# Side-chain edits in a helical minibinder against a SocA-like Panacea domain protein

## Starting design and its predicted site

The target is an antitoxin SocA-like Panacea domain-containing protein; the sequence used may be one domain of it.

Target sequence: MTTETASAVNVHSIAKTFLNFEPMTPKKLQKLCYYAYSWYLALNDKRLFDNNFQAWIHGPVDPDLYNTYKSYGWSNIEREQYIPSEIGSDPELLEFIEEVYESYGDLDGNQLEYLTHRESPWLNARGDLKPYEPSNNELSDYDISTFYKKELGL

The binder is a 92-residue helical minibinder.

Starting binder sequence: MKKLTLKEVNRLMKIVIDIISEKGFKEKNKIQVIIVFILENAEVTDEELKSFYNKLSAFSEALEALTDDEDDKEHAKERYEILKKFLDEYFQ

Structure prediction before any mutation:
Amino acid sequence: MTTETASAVNVHSIAKTFLNFEPMTPKKLQKLCYYAYSWYLALNDKRLFDNNFQAWIHGPVDPDLYNTYKSYGWSNIEREQYIPSEIGSDPELLEFIEEVYESYGDLDGNQLEYLTHRESPWLNARGDLKPYEPSNNELSDYDISTFYKKELGL
Amino acid sequence: MKKLTLKEVNRLMKIVIDIISEKGFKEKNKIQVIIVFILENAEVTDEELKSFYNKLSAFSEALEALTDDEDDKEHAKERYEILKKFLDEYFQ
């Protein structure tokens, strides 16, 4: 699935941007990317990148991003020296990502997981599943947009 | 909601280890029931316990991602062995 724009922006370039700000665990990285996607969708009515987030036990997870960083486990991924050029050359996008980081970046991965567990996009994708049941159910753009617009009073 | 003591956490983890020793990851749903119960009910009281629960969460995630792919199997085994080494050192 392609994005609306012919852009090199994808979940990995967003992840590398967050990693330029600080080292962090894979779980924290996943959740920051999820919030960047989600708020961008709610504010702009367009996808920041292809939505591949699934309703895993421990919150929303993009599986390709998971596979990229899973070897770090609970350890911090090293800081990226450079912001990807497709992000760094777009001051509005970079500012948006910085604002997401300012809003959520002082929380660790477990605290971010806790937040996602209380929000309807993950809960709706889980449906009647028990907390311990695995799922590849996708979080929908409709649920994401609806929830985060409501959080803004829109 | 009951908070688990360290003794109870250790006992539950021994059950997980026994299941894995006997059946490998074939019973991953049973393993996840126990792991998620621990993660939802345990108290983080110091940095070593935080480290343990982070390792446990990473193992839970590896089990969730587990398929017949050899990379997935190898990854889950690696997360388990790291967790088991920590348990042997911390609770033993």
């Amino acid at each position: 699935m392609t994005t609306e724009t012919a852009s090199a922006v994808n979940v990995h370039s967003i992840a590398k941007t967050f990693l330029n700000f600080e080292p962090m665990t894979p779980k924290k990285l996943q959740k920051l990317c999820y919030y960047a996607y989600s708020w961008y969708l709610a504010l702009n009515d367009k996808r920041l990148f292809d939505n591949n987030f699934q309703a895993w036990i421990h919150g929303p997870v993009d599986p390709d991003l998971y596979n990229t960083y899973k070897s770090y486990g609970w350890s911090n991924i090293e800081r990226e020296q450079y912001i990807p050029s497709e992000i760094g050359s777009d001051p509005e996008l970079l500012e948006f990502i910085e604002e997401v980081y300012e809003s959520y970046g002082d929380l660790d991965g477990n605290q971010l997981e806790y937040l996602t567990h209380r929000e309807s996009p993950w809960l709706n994708a889980r449906g009647d599943l028990k907390p311990y049941e695995p799922s590849n159910n996708e979080l929908s753009d409709y649920d994401i947009s609806t929830f985060y617009k409501k959080e803004l009073g829109l | 909601m009951k908070k688990l003591t360290l003794k109870e956490v250790n006992r539950l983890m021994k059950i997980v280890i026994d299941i894995i020793s006997e059946k490998g990851f074939k019973e991953k749903n049973k393993i996840q029931v126990i792991i998620v119960f621990i993660l939802e009910n345990a108290e983080v009281t110091d940095e070593e316990l935080k480290s343990f629960y982070n390792k446990l969460s990473a193992f839970s995630e590896a089990l969730e991602a587990l398929t017949d792919d050899e990379d997935d199997k190898e990854h889950a085994k690696e997360r388990y062995e790291i967790l088991k080494k920590f348990l042997d050192e911390y609770f033993q």

All structures and outcomes here are computed, not measured, and the predicted effects on binding could be wrong.

The starting design places three helices and a loop against the target. On binder helix 2, Val33 and Val36 rest against target Tyr132, and Val36 also meets target Pro131. Helix 3 supplies most of the interface. Its Lys50 forms a salt bridge with target Asp108, Asn54 hydrogen-bonds to target Asn110, and Ser57 hydrogen-bonds to target Lys27. Further along, binder Glu61, Glu64 and Ala65 surround target Trp56. In the following loop, binder Asp71 and Asp72 both pair with target Lys70. On helix 4, His75 reaches target Tyr66 and Lys70, while Ile82 lies against target Trp74.

Each candidate below is compared with the current lead, which is at first this starting design. Only a favorable candidate replaces it.

## Val36Ser

The edit Val36Ser is computed to be unfavorable, and the current lead keeps its valine. Position 36 is on binder helix 2, where Val36 is in contact with target Pro131 and Tyr132. Ser36 retains only a slight touch on Tyr132. The likely reason is that serine is smaller and more polar than valine, so it offers less nonpolar surface to this pair of target residues.

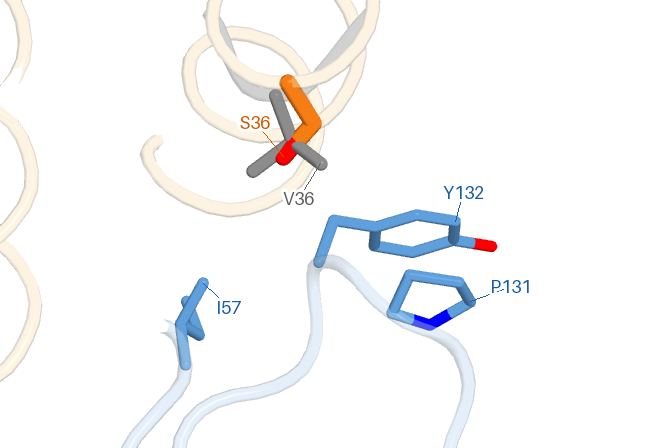
Close-up of Val36Ser with target Ile57, Pro131 and Tyr132; the old side chain is gray, the new one orange and the target's residues blue. In every panel, a dashed line is a polar contact in that particular model; only those that persist from model to model count as bonds in the text.

## Arg79Thr

For Arg79Thr, the computed effect is neutral, and the edit is not carried forward. Arg79, on binder helix 4, makes only slight contact with target Ser71, Tyr72, Gly73 and Trp74. The shorter, uncharged Thr79 keeps a faint contact with Trp74 alone. Since the arginine contributes so little in this pose, its loss plausibly costs little.

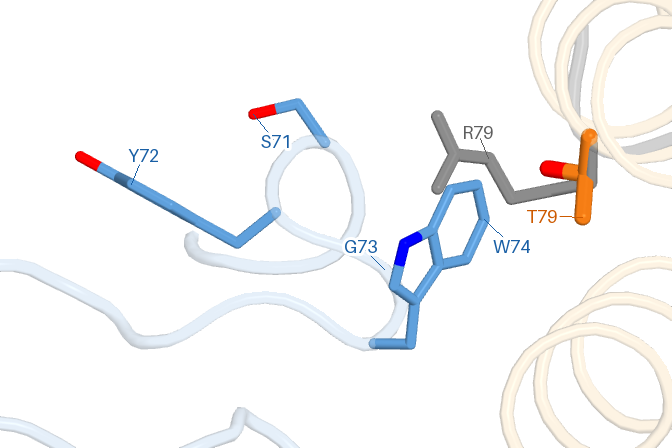
Close-up of Arg79Thr with target Ser71, Tyr72, Gly73 and Trp74.

## Ile82Tyr

Ile82Tyr is also computed to be neutral, leaving the current lead as it is. Ile82 sits on binder helix 4 against target Trp74, and Tyr82 lies against the same tryptophan. An aromatic ring can replace an aliphatic side chain here without losing the contact, which probably explains why the prediction hardly moves.

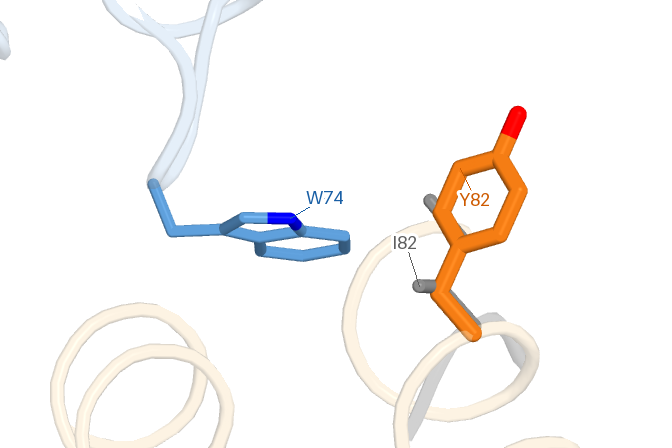
Close-up of Ile82Tyr with target Trp74.

## Val36Asn and Asp71Glu

Together, Val36Asn and Asp71Glu are computed to be unfavorable; neither is kept. On helix 2, Asn36 gives up the valine's contacts with target Pro131 and Tyr132 and gains a hydrogen bond to target His58. In the loop, Asp71 loses its salt bridge with target Lys70 when lengthened to glutamate, which only brushes that lysine. Both changes remove an existing contact, so either could contribute, and the pair does not show which matters more.

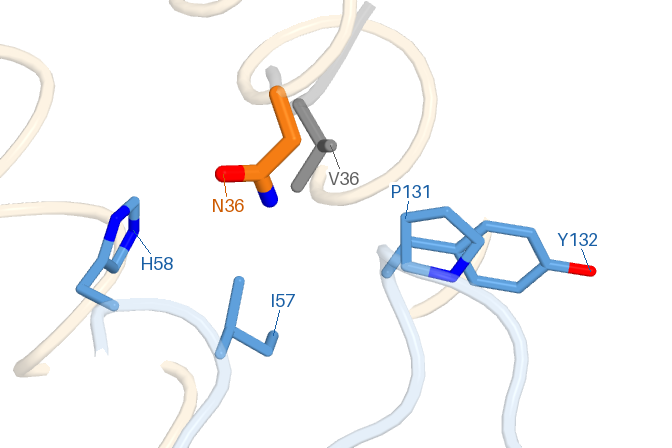
Close-up of Val36Asn with target Ile57, His58, Pro131 and Tyr132.

## Gln32Met and Val36Ala

The pair Gln32Met and Val36Ala is computed to be strongly unfavorable, so the current lead stands. Both positions are on binder helix 2. Before the edits, Gln32 lightly touches target Ile57 and Tyr132, while Val36 rests against Pro131 and Tyr132. The model does not settle on a dependable placement for the edited binder, so no new contacts can be read. Alanine does offer less nonpolar surface than valine, but the result cannot be assigned to either edit.

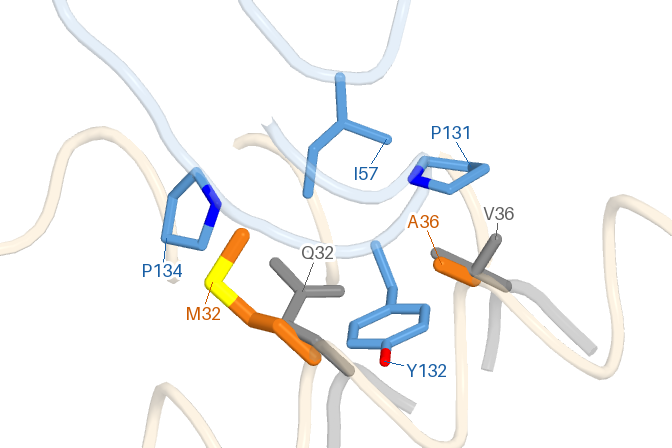
Close-up of Val36Ala and Gln32Met with target Ile57, Pro131, Tyr132 and Pro134.

## Gln32Glu and Ala62Val

Gln32Glu with Ala62Val is likewise computed to be strongly unfavorable, and both edits are dropped. Gln32 starts with light contact to target Ile57 and Tyr132; Ala62, on helix 3, lightly touches target Tyr66. One edit adds a negative charge and the other adds bulk. Again the predicted placement is unreliable, so the contacts do not explain the result or separate the two changes.

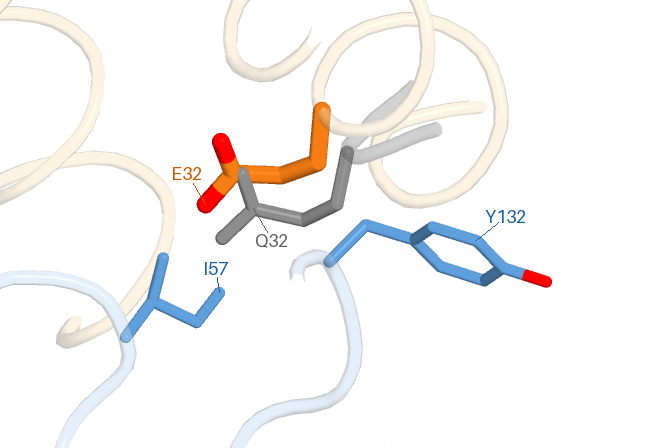
Close-up of Gln32Glu with target Ile57 and Tyr132.

## Val36Ile and Ile82Met

Val36Ile and Ile82Met are together computed to be neutral, and the current lead is unchanged. Ile36 keeps the contacts with target Pro131 and Tyr132 and adds target Ile57. On helix 4, Met82 remains against target Trp74, as Ile82 was. Both edits exchange one nonpolar side chain for another, which may be why the contacts survive, although the added reach to Ile57 brings no predicted gain.

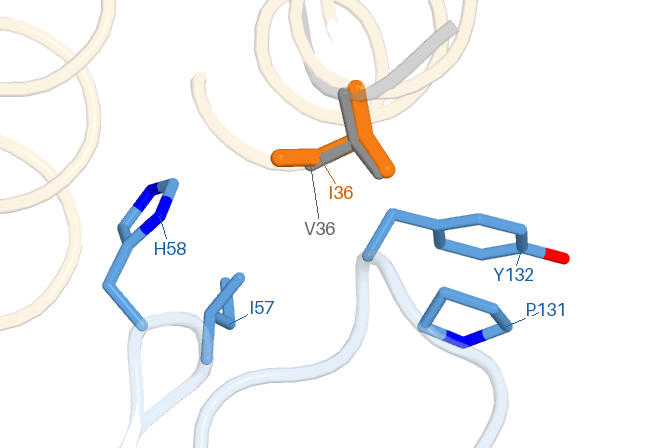
Close-up of Val36Ile with target Ile57, His58, Pro131 and Tyr132.

## Val36Ala and Asp72Asn

Val36Ala and Asp72Asn are computed to be strongly unfavorable as a pair, and neither goes forward. Ala36 still meets target Tyr132 but loses Pro131. In the loop, Asn72 replaces the salt bridge of Asp72 to target Lys70 with a hydrogen bond. Less nonpolar surface at one site and a lost negative charge at the other are both plausible costs, but their shares remain unknown.

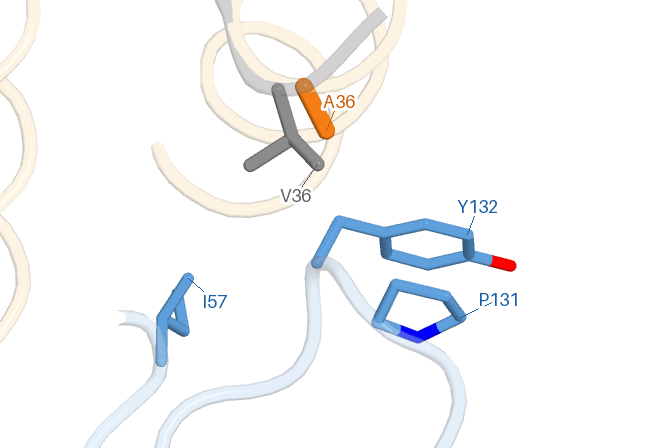
Close-up of Val36Ala with target Ile57, Pro131 and Tyr132.

## Val33Ser and Lys55Trp

The combination of Val33Ser and Lys55Trp is computed to be strongly unfavorable; the current lead remains in place. Val33, on helix 2, rests against target Tyr132, and Lys55, on helix 3, lies along target Trp74. The first edit introduces a polar side chain and the second a large aromatic one. With no reliable placement predicted for the edited binder, the contacts cannot say which change is at fault.

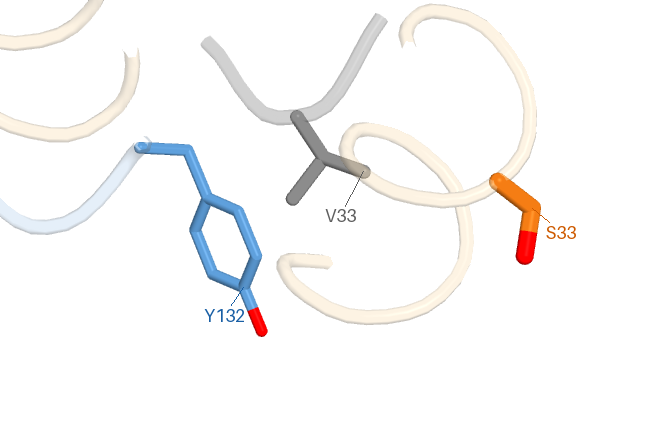
Close-up of Val33Ser, laid onto the earlier design's pose, with target Tyr132.

## Val33Ala and His75Asn

Val33Ala and His75Asn are together computed to be favorable, and both enter the current lead. Ala33 still touches target Tyr132 from helix 2. Asn75, on helix 4, preserves the hydrogen bond to target Tyr66 and the contact with target Lys70 that His75 made. Both new side chains are smaller, yet the listed contacts are the same. The contacts therefore do not explain the gain, and neither edit can be credited alone.

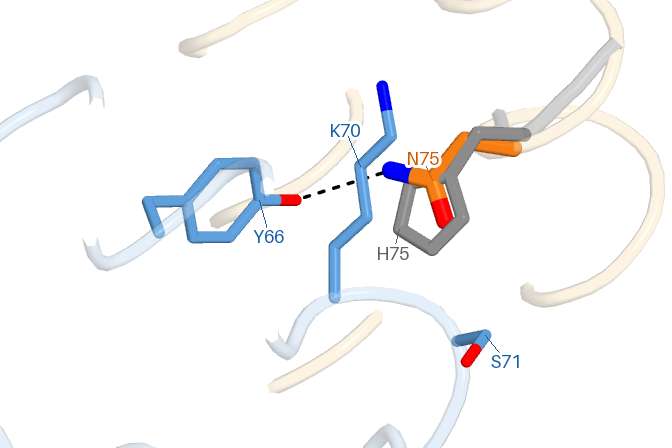
Close-up of His75Asn with target Tyr66, Lys70 and Ser71.

## Asp68Leu

Asp68Leu is computed to be strongly favorable and joins Ala33 and Asn75 in the current lead. Asp68, near the end of helix 3, has no lasting contact with the target. Leu68 lies against target Trp56, Pro134, Ser135 and Asn136. The likely reason is that a nonpolar side chain suits the tryptophan and proline better than a charged one.

Nearby contacts shift too. Binder Glu64 gains a hydrogen bond to the backbone of target Ser135, Thr67 meets Pro134, and Ala58 moves from target Gly73 to Trp74. Binder Asp72 loses its salt bridge with target Lys70, and Asn75 its contact with the same lysine, but the prediction improves despite these losses.

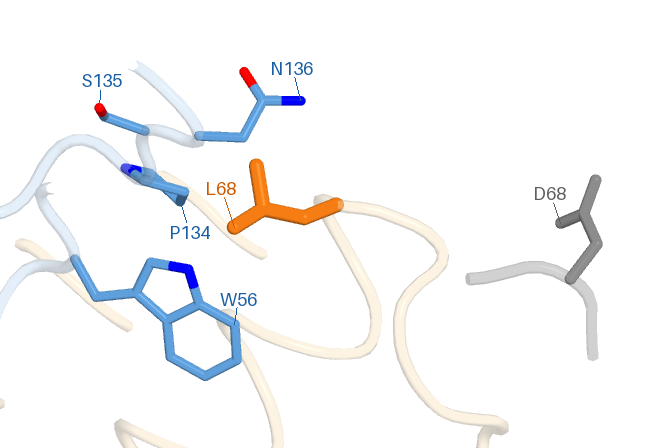
Close-up of Asp68Leu, with the old binder laid onto the new pose, and target Trp56, Pro134, Ser135 and Asn136.

## Arg11Glu and Glu61Ile

Arg11Glu with Glu61Ile is computed to be unfavorable, and the current lead keeps Arg11 and Glu61. Position 11, on helix 1, has no lasting target contact before or after. On helix 3, Ile61 holds the glutamate's contacts with target Trp56 and Tyr66 and adds His58. Elsewhere, binder Leu68 loses Pro134, and binder Glu70 loses Trp56 and Pro63. Those losses may outweigh the added contact, though the two edits are not separated.

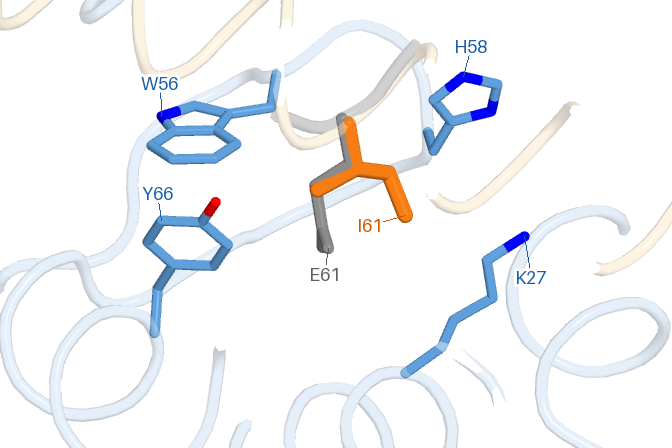
Close-up of Glu61Ile with target Lys27, Trp56, His58 and Tyr66.

## Ser57Lys and Glu61Val

Computed together, Ser57Lys and Glu61Val are unfavorable, so neither is retained. Both are on helix 3. Ser57 hydrogen-bonds to target Lys27; Lys57 instead places a second positive charge near it, while gaining a salt bridge with target Glu113 and a hydrogen bond to Asn110. Val61 keeps Trp56 and Tyr66 and adds His58, but binder Glu70 again loses Trp56 and Pro63. Charge repulsion at Lys27 is one possible cost among several.

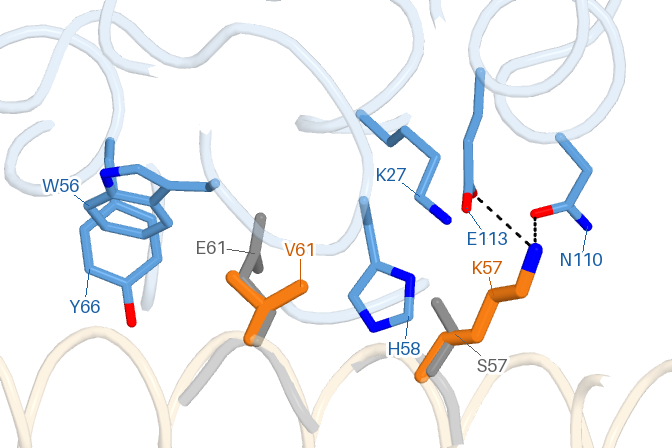
Close-up of Ser57Lys and Glu61Val with target Lys27, Trp56, His58, Tyr66, Asn110 and Glu113.

## Ala65Val

Tested alone, Ala65Val is computed to be unfavorable, and alanine stays in the current lead. Ala65, on helix 3, lies against target Trp56 and Tyr66, and Val65 touches the same two residues. The difference appears around it: binder Leu68 loses Trp56, and binder Glu70 loses Trp56 and Pro63, while Asp72 regains its salt bridge with Lys70. The extra bulk of valine may disturb its neighbors' fit.

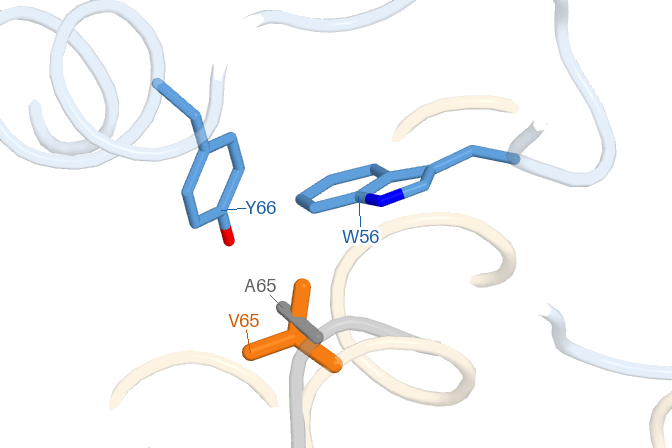
Close-up of Ala65Val with target Trp56 and Tyr66.

## Lys50Glu and Asp72Glu

The pair Lys50Glu and Asp72Glu is computed to be unfavorable and is not carried forward. On helix 3, Lys50 forms a salt bridge with target Asp108; Glu50 puts a negative charge beside that aspartate instead. In the loop, Glu72 gains a salt bridge with target Lys70 that Asp72 lacks in the current lead. Repulsion at Asp108 is a plausible cost, but the edits came together, and contacts from binder Leu68 and Glu70 are also lost.

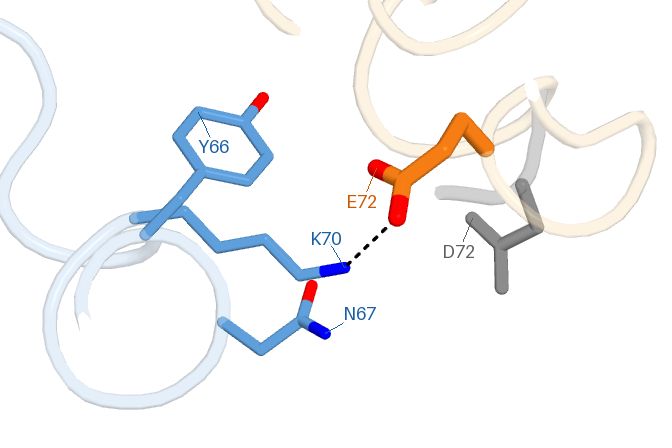
Close-up of Asp72Glu with target Tyr66, Asn67 and Lys70.

## Glu61Phe

Glu61Phe, a single edit, is computed to be strongly unfavorable; Glu61 remains. Phe61 keeps the contacts with target Trp56 and Tyr66 and adds His58 and Val61 of the target. Meanwhile, binder Glu64 loses its hydrogen bond to the backbone of Ser135, and Glu70 loses Trp56 and Pro63. The bulky ring probably gains surface at the expense of its neighbors, so more contact at one position does not mean a better predicted interface.

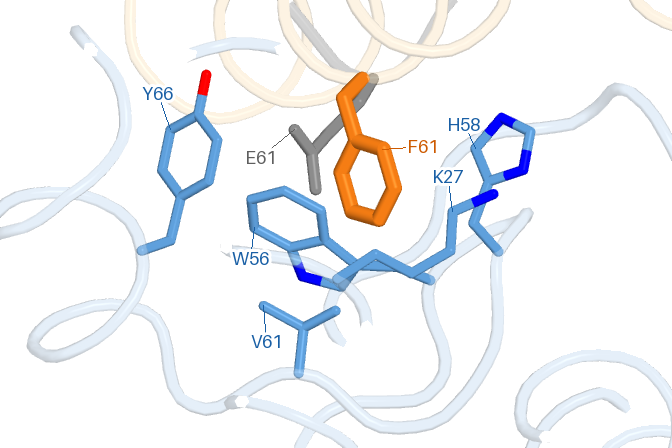
Close-up of Glu61Phe with target Lys27, Trp56, His58, Val61 and Tyr66.

## Ala33Tyr and Ala62Ser

Ala33Tyr and Ala62Ser are computed to be unfavorable together, and the current lead retains both alanines. Tyr33 rests against target Tyr132, as Ala33 did, and Ser62 touches Tyr66 as lightly as Ala62. Binder Asp72 gains contacts with target Lys70 and Tyr66, but Glu70 loses Trp56, Pro63 and its backbone hydrogen bond to Asn67. Tyrosine's size may be a poor fit at position 33, although the pair leaves this unproven.

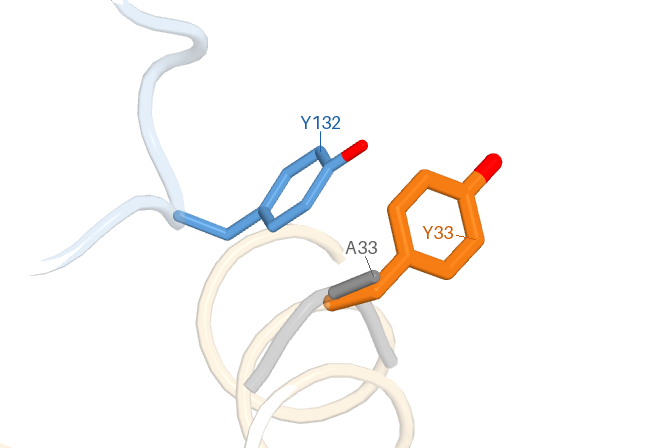
Close-up of Ala33Tyr with target Tyr132.

## Gln32Phe and Asn54Tyr

Gln32Phe and Asn54Tyr are computed to be strongly unfavorable, and both are set aside. Phe32 extends the contact with target Ile57 to Tyr132 and Pro134. On helix 3, Tyr54 exchanges the hydrogen bond to target Asn110 for one to Asp108, while still touching Asn110. Binder Arg79 loses its hydrogen bond to the backbone of Lys70. Two larger aromatic side chains may strain the fit, but the contacts do not fully explain so large a decline.

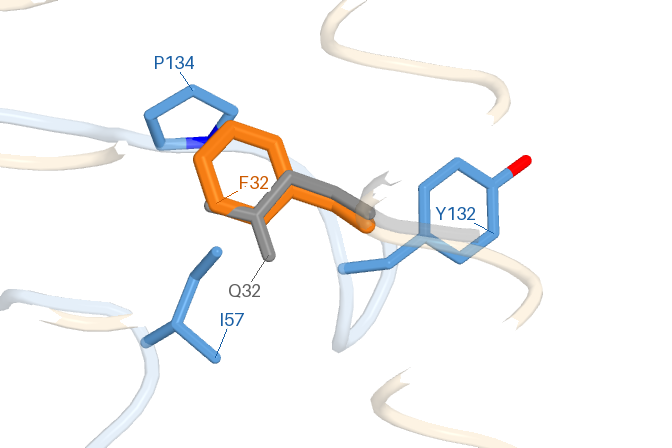
Close-up of Gln32Phe with target Ile57, Tyr132 and Pro134.

## The final design

The overall best is the design carrying Val33Ala, Asp68Leu and His75Asn, computed to be strongly favorable relative to the start.

Final binder sequence: MKKLTLKEVNRLMKIVIDIISEKGFKEKNKIQAIIVFILENAEVTDEELKSFYNKLSAFSEALEALTLDEDDKENAKERYEILKKFLDEYFQ

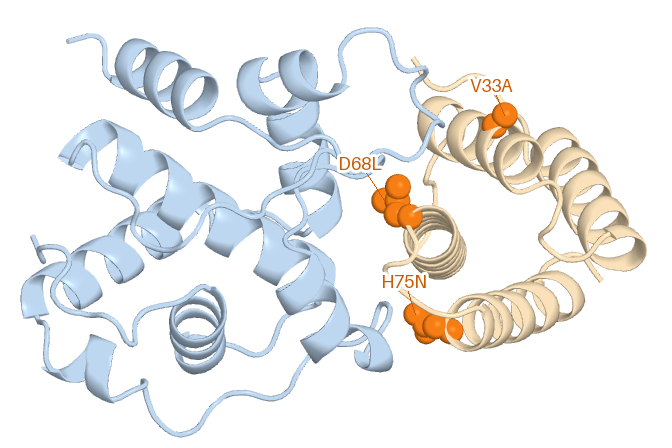
The whole final complex, with the target pale blue, the binder pale orange and the side chains that differ from the start as orange spheres.

## What this target wants from a binder

The predictions favor a nonpolar contact from helix 2 onto target Pro131 and Tyr132. At binder position 36, valine and isoleucine suit this role; serine alone is unfavorable, and asparagine and alanine fare poorly in pairs. Position 33 accepts alanine in the best design, while serine and tyrosine appear only in unfavorable pairs. Every change at Gln32 is strongly unfavorable, but always alongside another edit, so keeping glutamine is a cautious choice.

The clearest single gain comes from a nonpolar side chain at position 68, where leucine meets target Trp56 and Pro134. Around it, the predictions favor restraint: alanine at 65 and glutamate at 61. Valine at 65 and phenylalanine at 61 are each unfavorable alone, even though they keep the original contacts. Added bulk here should be judged by what neighboring residues lose.

Charge should complement the target. Lysine at position 50 suits Asp108, and serine at 57 avoids crowding Lys27 with another positive charge, although the opposing edits were tested only in pairs. An acidic loop suits target Lys70, but the best design keeps a salt bridge from Asp71 without one from Asp72, so both are not required.

Helix 4 looks more forgiving. Isoleucine, tyrosine and methionine all maintain contact with target Trp74 from position 82, and asparagine at 75 preserves the hydrogen bond to Tyr66. Threonine at 79 is neutral in the starting design, but Arg79 makes firmer contacts in the final one, so that tolerance may not carry over.